# Nanobody design against a lasso peptide biosynthesis PqqD family chaperone from Oscillatoriales

Target sequence: MITQQSVVTIAPDRLASELEGEMVVLDLKSGAYYGLNEVGTDIWKAIEEPKSVSEVIEIVVTKYDVEKEQCKQDTIALLQELEATGLIEVKDAAMA

Starting nanobody, numbered sequentially like the target: QVQLVESGGGLVQAGGSLRLSCAASGRTESIATMGWFRQAPGKEREFVAAILVATGNTYYADSVKGRFTISRDNAKNTVYLQMNSLKPEDTAVYYCAATNRISTGARSKADYDYWGQGTQVTVSS

Folding the sequences together gives this model.
């Protein structure tokens, strides 16, 4: 489950290249490749170093000057899709 | 390369139901989004519904919300469109579409890379 305190990083064995402002990501193990739109590309670039979800949301809100609550929901949804696809890893803080 | 094959079209009375299928084959591991579009005679092809493969999240055109349901069979790379409460204005050729783009808003035909040949749906009064 992704929360604002979760830390996101790019999954290992991914090769990325930008074409016309949109990222293309190759999964080296499966040979699958995926596109990211402009916002997804910005998120990908931001998490090349590990970042909390709250940090990612703030980057998107600041760059696009958009309604904060809607941006939060959209960013979390995109991160969930990226995690489910296997392109990012999500690490939650342990409760203990 | 991805091939998409639609099936399930036909003639149905208004108020009836129909289920379309779209089977994907080829390099299906890169498919991130599958969707349905439709085109009535003399009109532009319009978005109907889409499903994100990884999470199963779905999106619908306003004209079909509450009547149509998109779903996916994980094991078969097959997407379905359940169409209920059909109206004569739903008459169109329905096209299956797919893309490798991960996005929460792929609603334009330009967002999709692969297309099926289409299946005719005709709703009589």
């Amino acid at each position: 489950m992704i929360t604002q305190q979760s830390v996101v990083t790019i999954a290992p064995d991914r090769l990325a290249s930008e074409l016309e402002g949109e990222m293309v990501v190759l999964d080296l193990k499966s040979g699958a490749y995926y596109g990211l739109n402009e916002v997804g590309t910005d998120i990908w670039k931001a998490i090349e170093e590990p970042k909390s979800v709250s940090e990612v949301i703030e980057i998107v809100v600041t760059k696009y000057d958009v309604e904060k609550e809607q941006c939060k929901q959209d960013t979390i949804a995109l991160l969930q899709e990226l995690e489910a696809t296997g392109l990012i890893e999500v690490k939650d803080a342990a409760m203990a | 390369q991805v091939q998409l094959v639609e099936s399930g079209g036909g003639l149905v009375q208004a108020g009836g139901s129909l289920r379309l299928s779209c089977a994907a084959s080829g390099r299906t591991e890169s498919i991130a989004t599958m969707g349905w579009f439709r085109q009535a005679p003399g009109k532009e092809r319009e978005f109907v519904a889409a499903i994100l493969v990884a999470t199963g999240n779905t999106y619908y055109a306003d004209s079909v919300k509450g009547r149509f349901t998109i779903s996916r069979d994980n094991a078969k790379n097959t997407v379905y469109l359940q169409m209920n409460s059909l109206k004569p204005e739903d008459t169109a050729v329905y096209y299956c579409a797919a893309t490798n783009r991960i996005s929460t808003g792929a609603r334009s035909k330009a967002d999709y890379d692969y297309w099926g040949q289409g299946t005719q749906v005709t709703v009589s009064s």

All structures and binding outcomes here are computer predictions, not measurements.

## 1. p.Asn100Trp/p.Arg101Gly/p.Ile102Leu

Introduced into the starting binder, our first template, p.Asn100Trp/p.Arg101Gly/p.Ile102Leu is a large setback for predicted binding. In the template's CDR3, Asn100 and Ile102 form backbone hydrogen bonds with target strand residue Gly35, Arg101 makes a salt bridge with target Glu22, and Ile102 rests against target Tyr34, Glu81, Leu82 and Thr85. The mutant cannot be placed reliably, and no single mutation can be blamed.

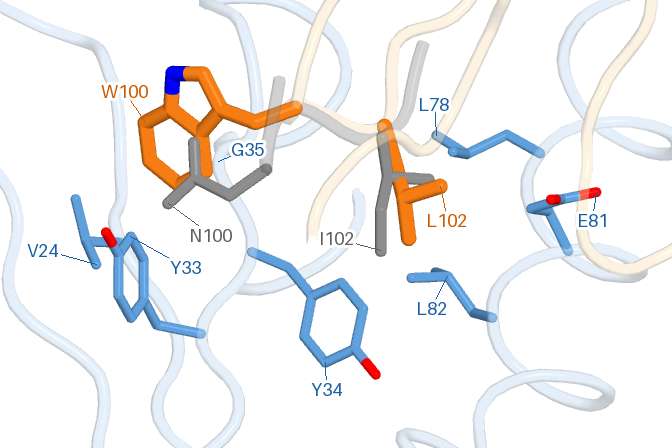
The p.Asn100Trp and p.Ile102Leu sites near target Tyr33, Tyr34 and Gly35, with old side chains gray, new ones orange and target residues blue. Throughout, dashed lines are the polar contacts of just the one model drawn; the text counts only contacts that most of the models share.

## 2. p.Leu52Phe/p.Thr55Lys

The effect of p.Leu52Phe/p.Thr55Lys is to reduce predicted target engagement. In CDR2, Phe52 lies against target helix residue Glu81 as leucine does. Lys55 reaches target Ala84 and hydrogen-bonds to Glu81 through its backbone, but the threonine hydroxyl's bond is gone and no salt bridge replaces it. Binder Asn100 also loses its hydrogen bond to the target Tyr33 backbone.

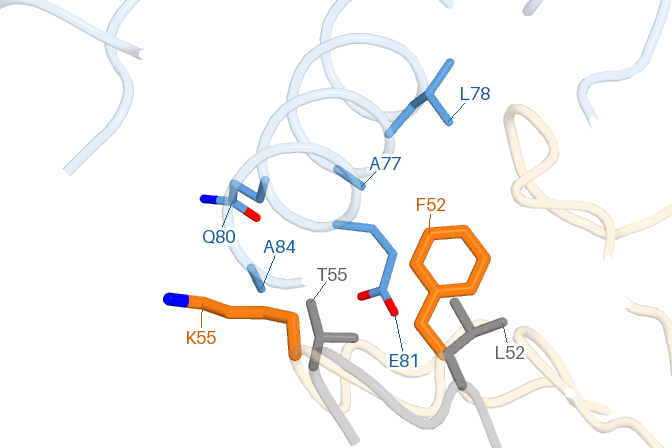
The p.Leu52Phe and p.Thr55Lys sites beside target Glu81 and Ala84.

## 3. p.Leu52Phe/p.Ala54Met/p.Ile102Arg

The bottom line on p.Leu52Phe/p.Ala54Met/p.Ile102Arg is much poorer predicted binding. No dependable complex emerges. The template's small Ala54 fits against target Ala84 and Thr85, while Ile102 occupies a largely hydrophobic site between strand and helix. Crowding by methionine or burial of arginine's charge could each be responsible.

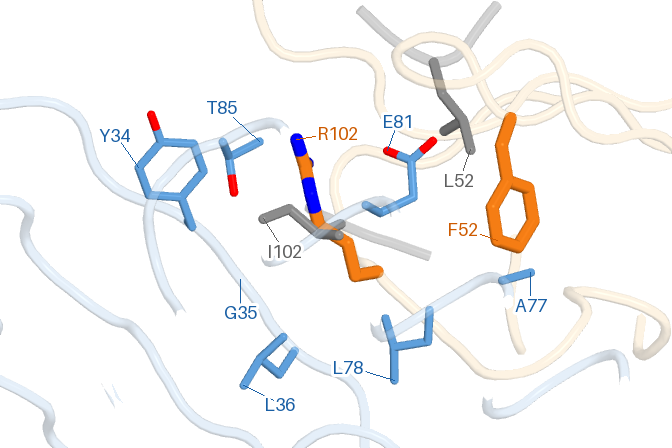
The p.Leu52Phe and p.Ile102Arg sites with target Tyr34, Leu78 and Glu81.

## 4. p.Leu52Lys

For p.Leu52Lys, modelled binding deteriorates versus the template. Lysine keeps leucine's contact with target Glu81 and adds a salt bridge. However, binder Thr55 loses its hydrogen bond to that glutamate, and binder Thr104 leaves target Ala77. The new charge pair apparently does not repay those losses in this template.

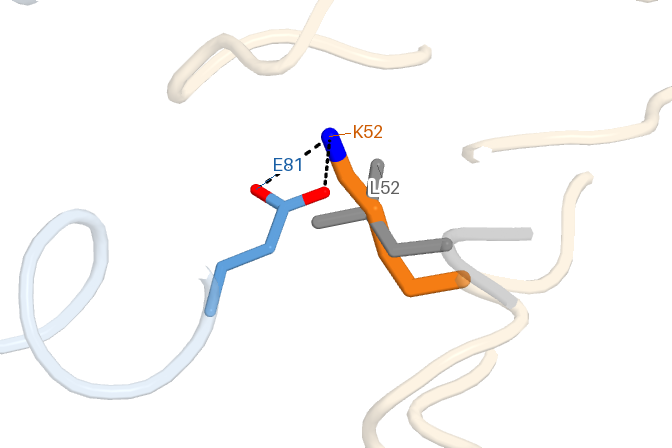
The p.Leu52Lys site beside target Glu81.

## 5. p.Arg27Tyr/p.Leu52Ala/p.Ile102Ser

With p.Arg27Tyr/p.Leu52Ala/p.Ile102Ser, the binder is predicted to hold the target less tightly. Tyr27 in CDR1 only grazes target Gly31 and Ala32, lacking arginine's hydrogen bond to the Gly31 backbone. Ala52 still meets target Glu81. Ser102 keeps target Tyr34 and Gly35 but gives up isoleucine's helix contacts. Hydrogen bonds shift elsewhere, with binder Asn57 and Ser103 gaining them and Thr55 and Asn100 losing them.

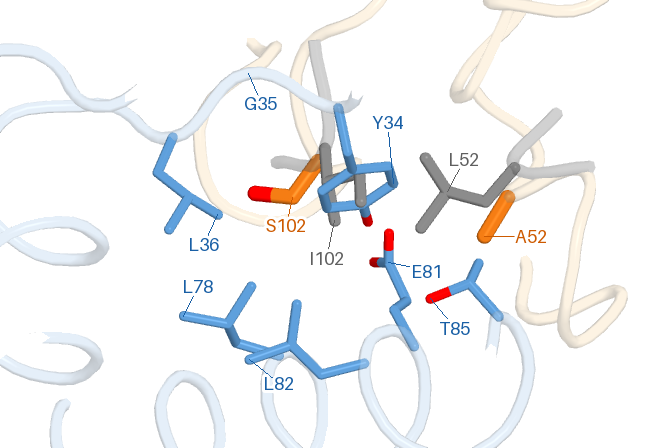
The p.Leu52Ala and p.Ile102Ser sites with target Tyr34, Glu81 and Leu82.

## 6. p.Leu52Lys/p.Ile102Ser

Under p.Leu52Lys/p.Ile102Ser, predicted affinity moves sharply downward. The binder's position on the target becomes uncertain. Since p.Leu52Lys alone costs less, the additional drop points to p.Ile102Ser. A small polar serine probably leaves the hydrophobic space between target Tyr34 and Leu82 underfilled.

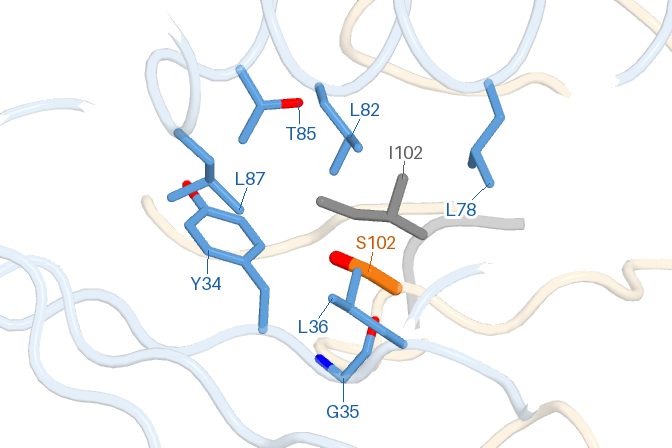
The p.Ile102Ser site, laid onto the template's pose, among target Tyr34, Leu82 and Thr85.

## 7. p.Glu29Ser

Introduced into this binder, p.Glu29Ser is a neutral change for predicted binding. Glu29 in CDR1 leans on target Ala32, whereas the shorter serine just brushes target Ala32 and Tyr34. Binder Ser30 and Asn100 lose contacts with target Tyr33, and binder Ala54 gains one with target Glu81. The template keeps its glutamate.

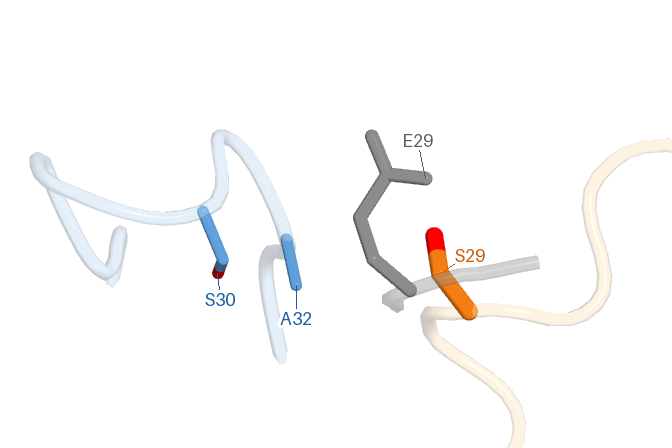
The p.Glu29Ser site beside target Ser30 and Ala32.

## 8. p.Ala32Leu/p.Thr55Pro/p.Ile102Arg

The effect of p.Ala32Leu/p.Thr55Pro/p.Ile102Arg on predicted engagement is a large reduction. The mutant has no trustworthy placement, and each mutation is a plausible cause. Leucine adds bulk where binder Ala32 meets target Tyr34, proline removes the hydroxyl that bonds to target Glu81, and arginine again brings charge into the hydrophobic site.

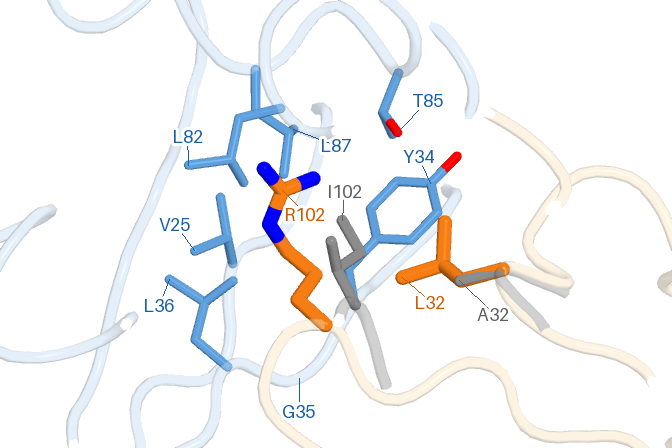
The p.Ala32Leu and p.Ile102Arg sites, laid onto the template's pose, near target Val25, Tyr34 and Leu82.

## 9. p.Thr104Ser

The bottom line on p.Thr104Ser is that predicted binding is essentially unaffected. In CDR3, serine preserves threonine's contacts with target Ala77 and Leu78 and also meets target Asp74, although binder Asn100 loses its hold on target Tyr33. Threonine's methyl group seems dispensable, but the template stays as it is.

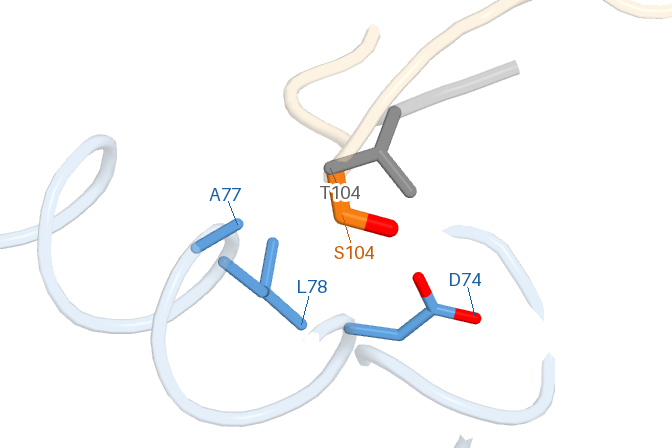
The p.Thr104Ser site with target Asp74, Ala77 and Leu78.

## 10. p.Leu52Tyr

For p.Leu52Tyr, computed binding deteriorates. The ring keeps contact with target Glu81 and extends to target Ala77, which binder Thr104 no longer touches. Binder Ser30 loses its packing against target Tyr33, while binder Asn57, Ile102 and Ser103 gain contacts. These exchanges do not clearly explain the decline.

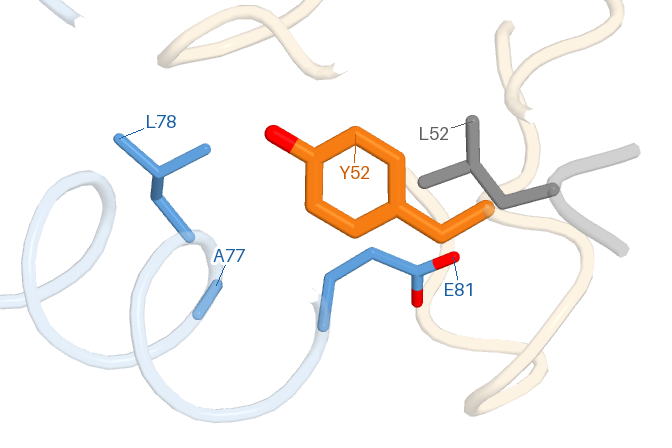
The p.Leu52Tyr site with target Ala77, Leu78 and Glu81.

## 11. p.Ala106Val

With p.Ala106Val, the binder is predicted to hold the target more tightly, and this mutant becomes the template. Neither side chain at this CDR3 position makes lasting contact with the target. The Asn100 hydrogen bond to target Tyr33 and the Arg101 salt bridge to target Glu22 actually disappear. Branched valine may restrain the loop, but the contacts do not account for the gain.

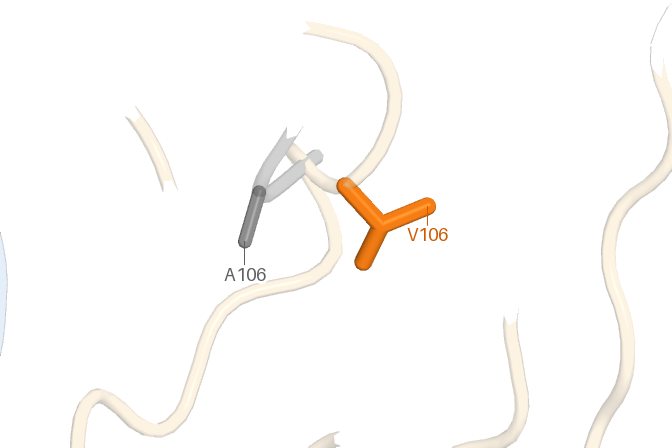
The p.Ala106Val site, with no target residue close enough to draw.

## 12. p.Val53His

Under p.Val53His, predicted affinity hardly moves, and valine is retained. Both valine and histidine merely skim target Glu81. This CDR2 position seems too peripheral for a polar ring to make much difference.

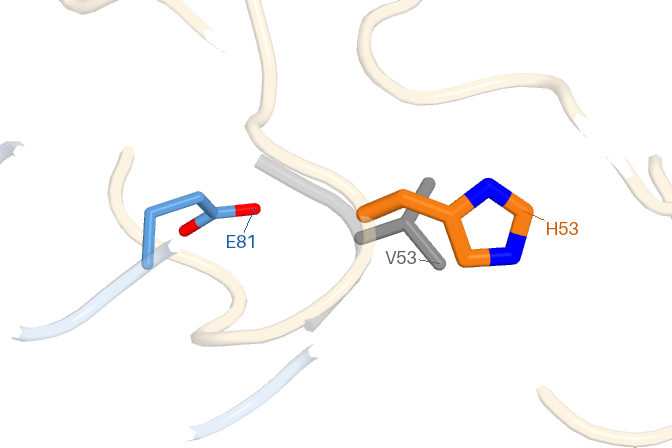
The p.Val53His site near target Glu81.

## 13. p.Asn57Tyr

Introduced into the template, p.Asn57Tyr is a large setback for predicted binding. Asn57 in CDR2 has no persistent target contact, yet its replacement leaves the complex without a reliable arrangement. The ring might crowd nearby target Gln80 or disturb the loop, though the contacts offer no explanation.

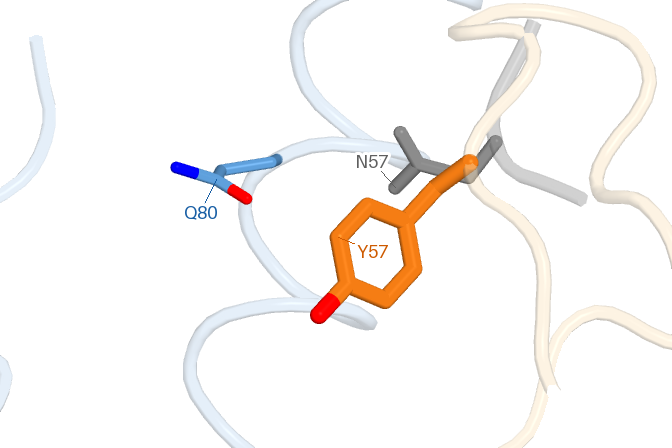
The p.Asn57Tyr site near target Gln80.

## 14. p.Ser103Gly/p.Thr104Ser

The effect of p.Ser103Gly/p.Thr104Ser is improved predicted engagement, and both mutations enter the template. Gly103 keeps serine's light contact with target Asn37 and Leu78 and also skims target Glu81. Ser104 withdraws from target Ala77 and Leu78 and only grazes Asn37. Binder Asn100 regains its hydrogen bond to target Tyr33, while binder Ala54 and Thr55 lose theirs to Glu81.

Smaller residues may let CDR3 settle better along the strand. The neutrality of p.Thr104Ser on the earlier template hints that glycine matters, but p.Ser103Gly is not tested alone.

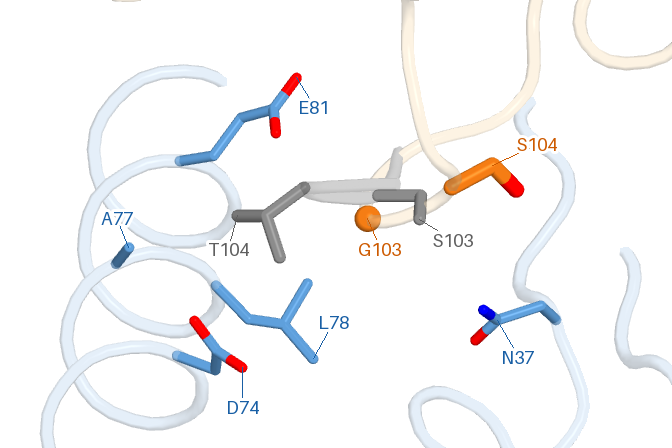
The p.Ser103Gly and p.Thr104Ser sites with target Asn37, Ala77, Leu78 and Glu81.

## 15. p.Glu29Ser

The bottom line on p.Glu29Ser in the updated template is poorer predicted binding. Glu29 now both rests on target Ala32 and hydrogen-bonds through its backbone to target Tyr34. Serine keeps the bond but loses the packing. The same mutation is neutral in mutant 7, so the value of the longer side chain apparently depends on the rest of the binder.

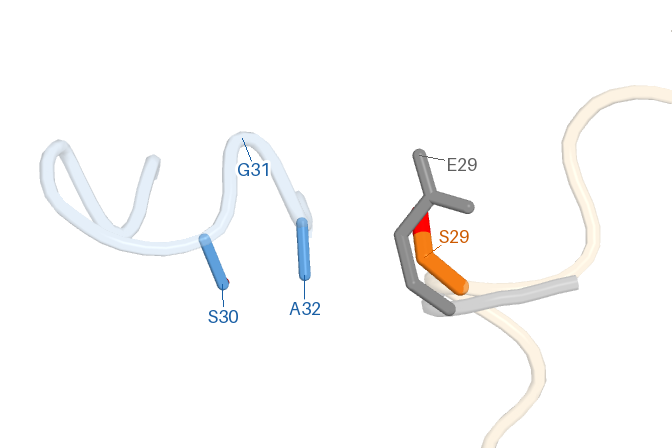
The p.Glu29Ser site with target Ser30, Gly31 and Ala32.

## 16. p.Val53Trp

For p.Val53Trp, modelled binding holds steady, and the template is unchanged. Neither valine nor tryptophan maintains contact with the target. As with histidine, the larger side chain probably sits clear of the interface.

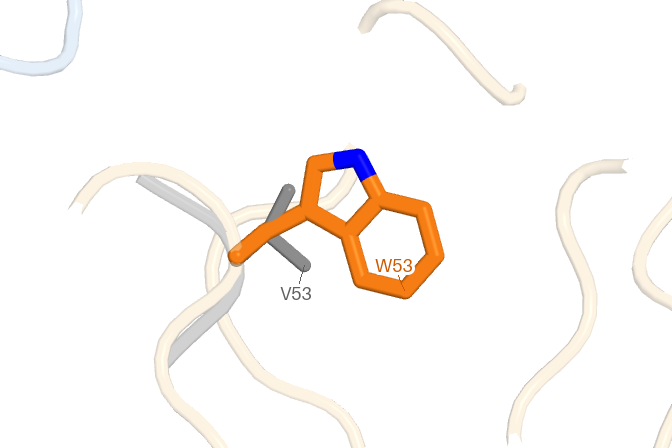
The p.Val53Trp site, with no target residue within drawing range.

## 17. p.Glu29Ser/p.Leu52Lys/p.Ala110Ser

With p.Glu29Ser/p.Leu52Lys/p.Ala110Ser, the binder is expected to hold the target less tightly. Lys52 adds a salt bridge to target Glu81, which also gains a hydrogen bond from the binder's Gly103 backbone. Position 110 in CDR3 stays out of contact.

Along the strand, Ser29 retains only glancing contact with target Ala32 and Tyr34, and binder Arg27 and Asn100 lose their hydrogen bonds to target Gly31 and Tyr33. These losses may outweigh the gains at the helix, consistent with the cost of p.Glu29Ser alone on this template.

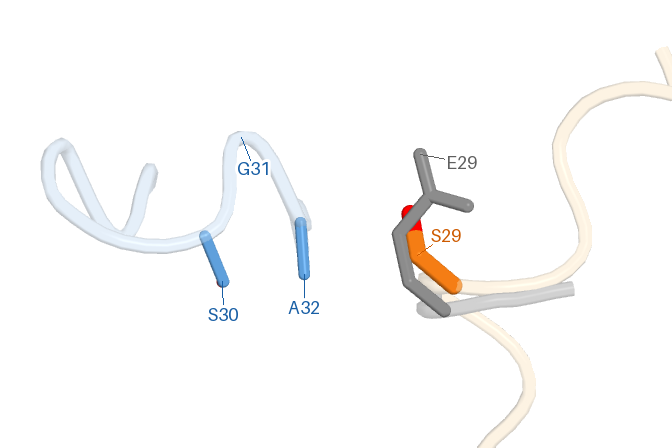
The p.Glu29Ser site near target Ser30, Gly31 and Ala32.

## 18. p.Leu52Lys/p.Ala110Ser/p.Asp111Phe

Under p.Leu52Lys/p.Ala110Ser/p.Asp111Phe, predicted affinity moves upward, and all three mutations are kept. Lys52 and the Gly103 backbone again engage target Glu81, and this time binder Arg27 and Asn100 keep their strand hydrogen bonds. Asn100 also gains contact with target Tyr34, although binder Glu29 loses its bond to Tyr34 and Arg101 leaves target Gly35.

CDR3 positions 110 and 111 make no lasting target contact before or after, so any effect is presumably indirect. This mutant differs from mutant 17 both in keeping Glu29 and in gaining Phe111, and no single mutation can take the credit.

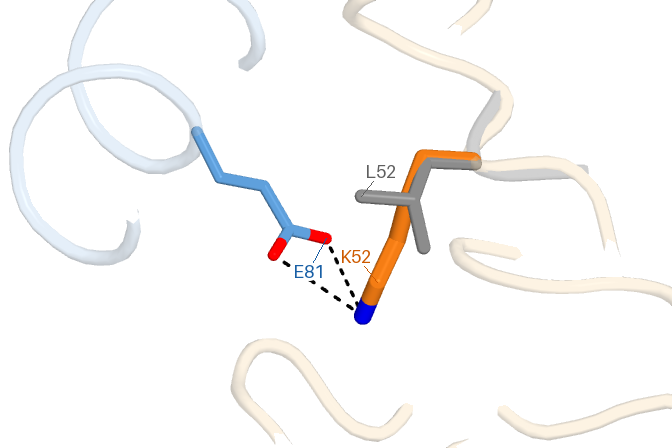
The p.Leu52Lys site next to target Glu81.

## Final design

The best design is mutant 18, which carries p.Leu52Lys/p.Ser103Gly/p.Thr104Ser/p.Ala106Val/p.Ala110Ser/p.Asp111Phe. It is predicted to bind far better than the starting nanobody, and its interface is modelled with confidence.

Final sequence: QVQLVESGGGLVQAGGSLRLSCAASGRTESIATMGWFRQAPGKEREFVAAIKVATGNTYYADSVKGRFTISRDNAKNTVYLQMNSLKPEDTAVYYCAATNRIGSGVRSKSFYDYWGQGTQVTVSS

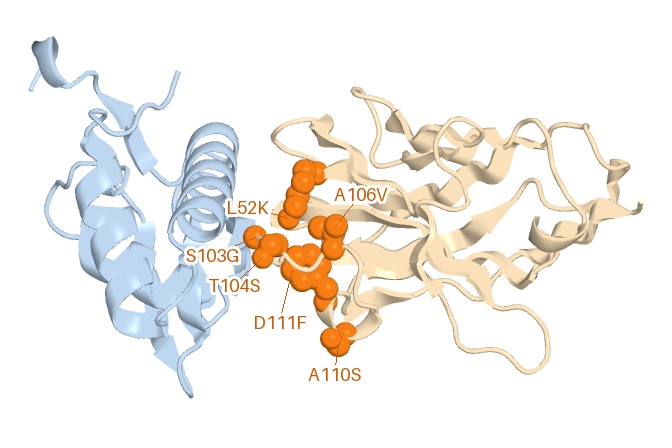
The whole final complex, with the target pale blue, the binder pale orange and side chains that differ from the start as orange spheres.

## What this target wants from a binder

The predictions favor a binder that grips both the target's Gly31–Leu36 strand and the helix around Glu81. Binder Ile102 links the two, contacting target Tyr34, Leu36, Glu81, Leu82 and Thr85. It appears to need a sizeable hydrophobic side chain. Every mutant that replaces it fares worse, though all carry other mutations too.

Along the strand, the predictions favor hydrogen bonds to the target backbone: binder Arg27 to Gly31, Ser30 and Asn100 to Tyr33, and the backbones of Asn100 and Ile102 to Gly35. Binder Glu29 supplies the reach to meet target Ala32, and the binder's small Ala32 fits against target Tyr34.

At the helix, the favored arrangement surrounds target Glu81 with binder Lys52, Thr55 and the Gly103 backbone, with a small Ala54 against target Ala84 and Thr85. Lysine at 52 is favored only in the final combination, so a salt bridge is no guarantee of a gain. Away from close contact, the predictions favor Val106 and the small Gly103/Ser104 pair, while position 53 tolerates large rings.

The changes to avoid, on these predictions, are serine or arginine at binder position 102, aromatic residues at 52, tyrosine at 57, and serine at 29 once CDR3 has been remodelled.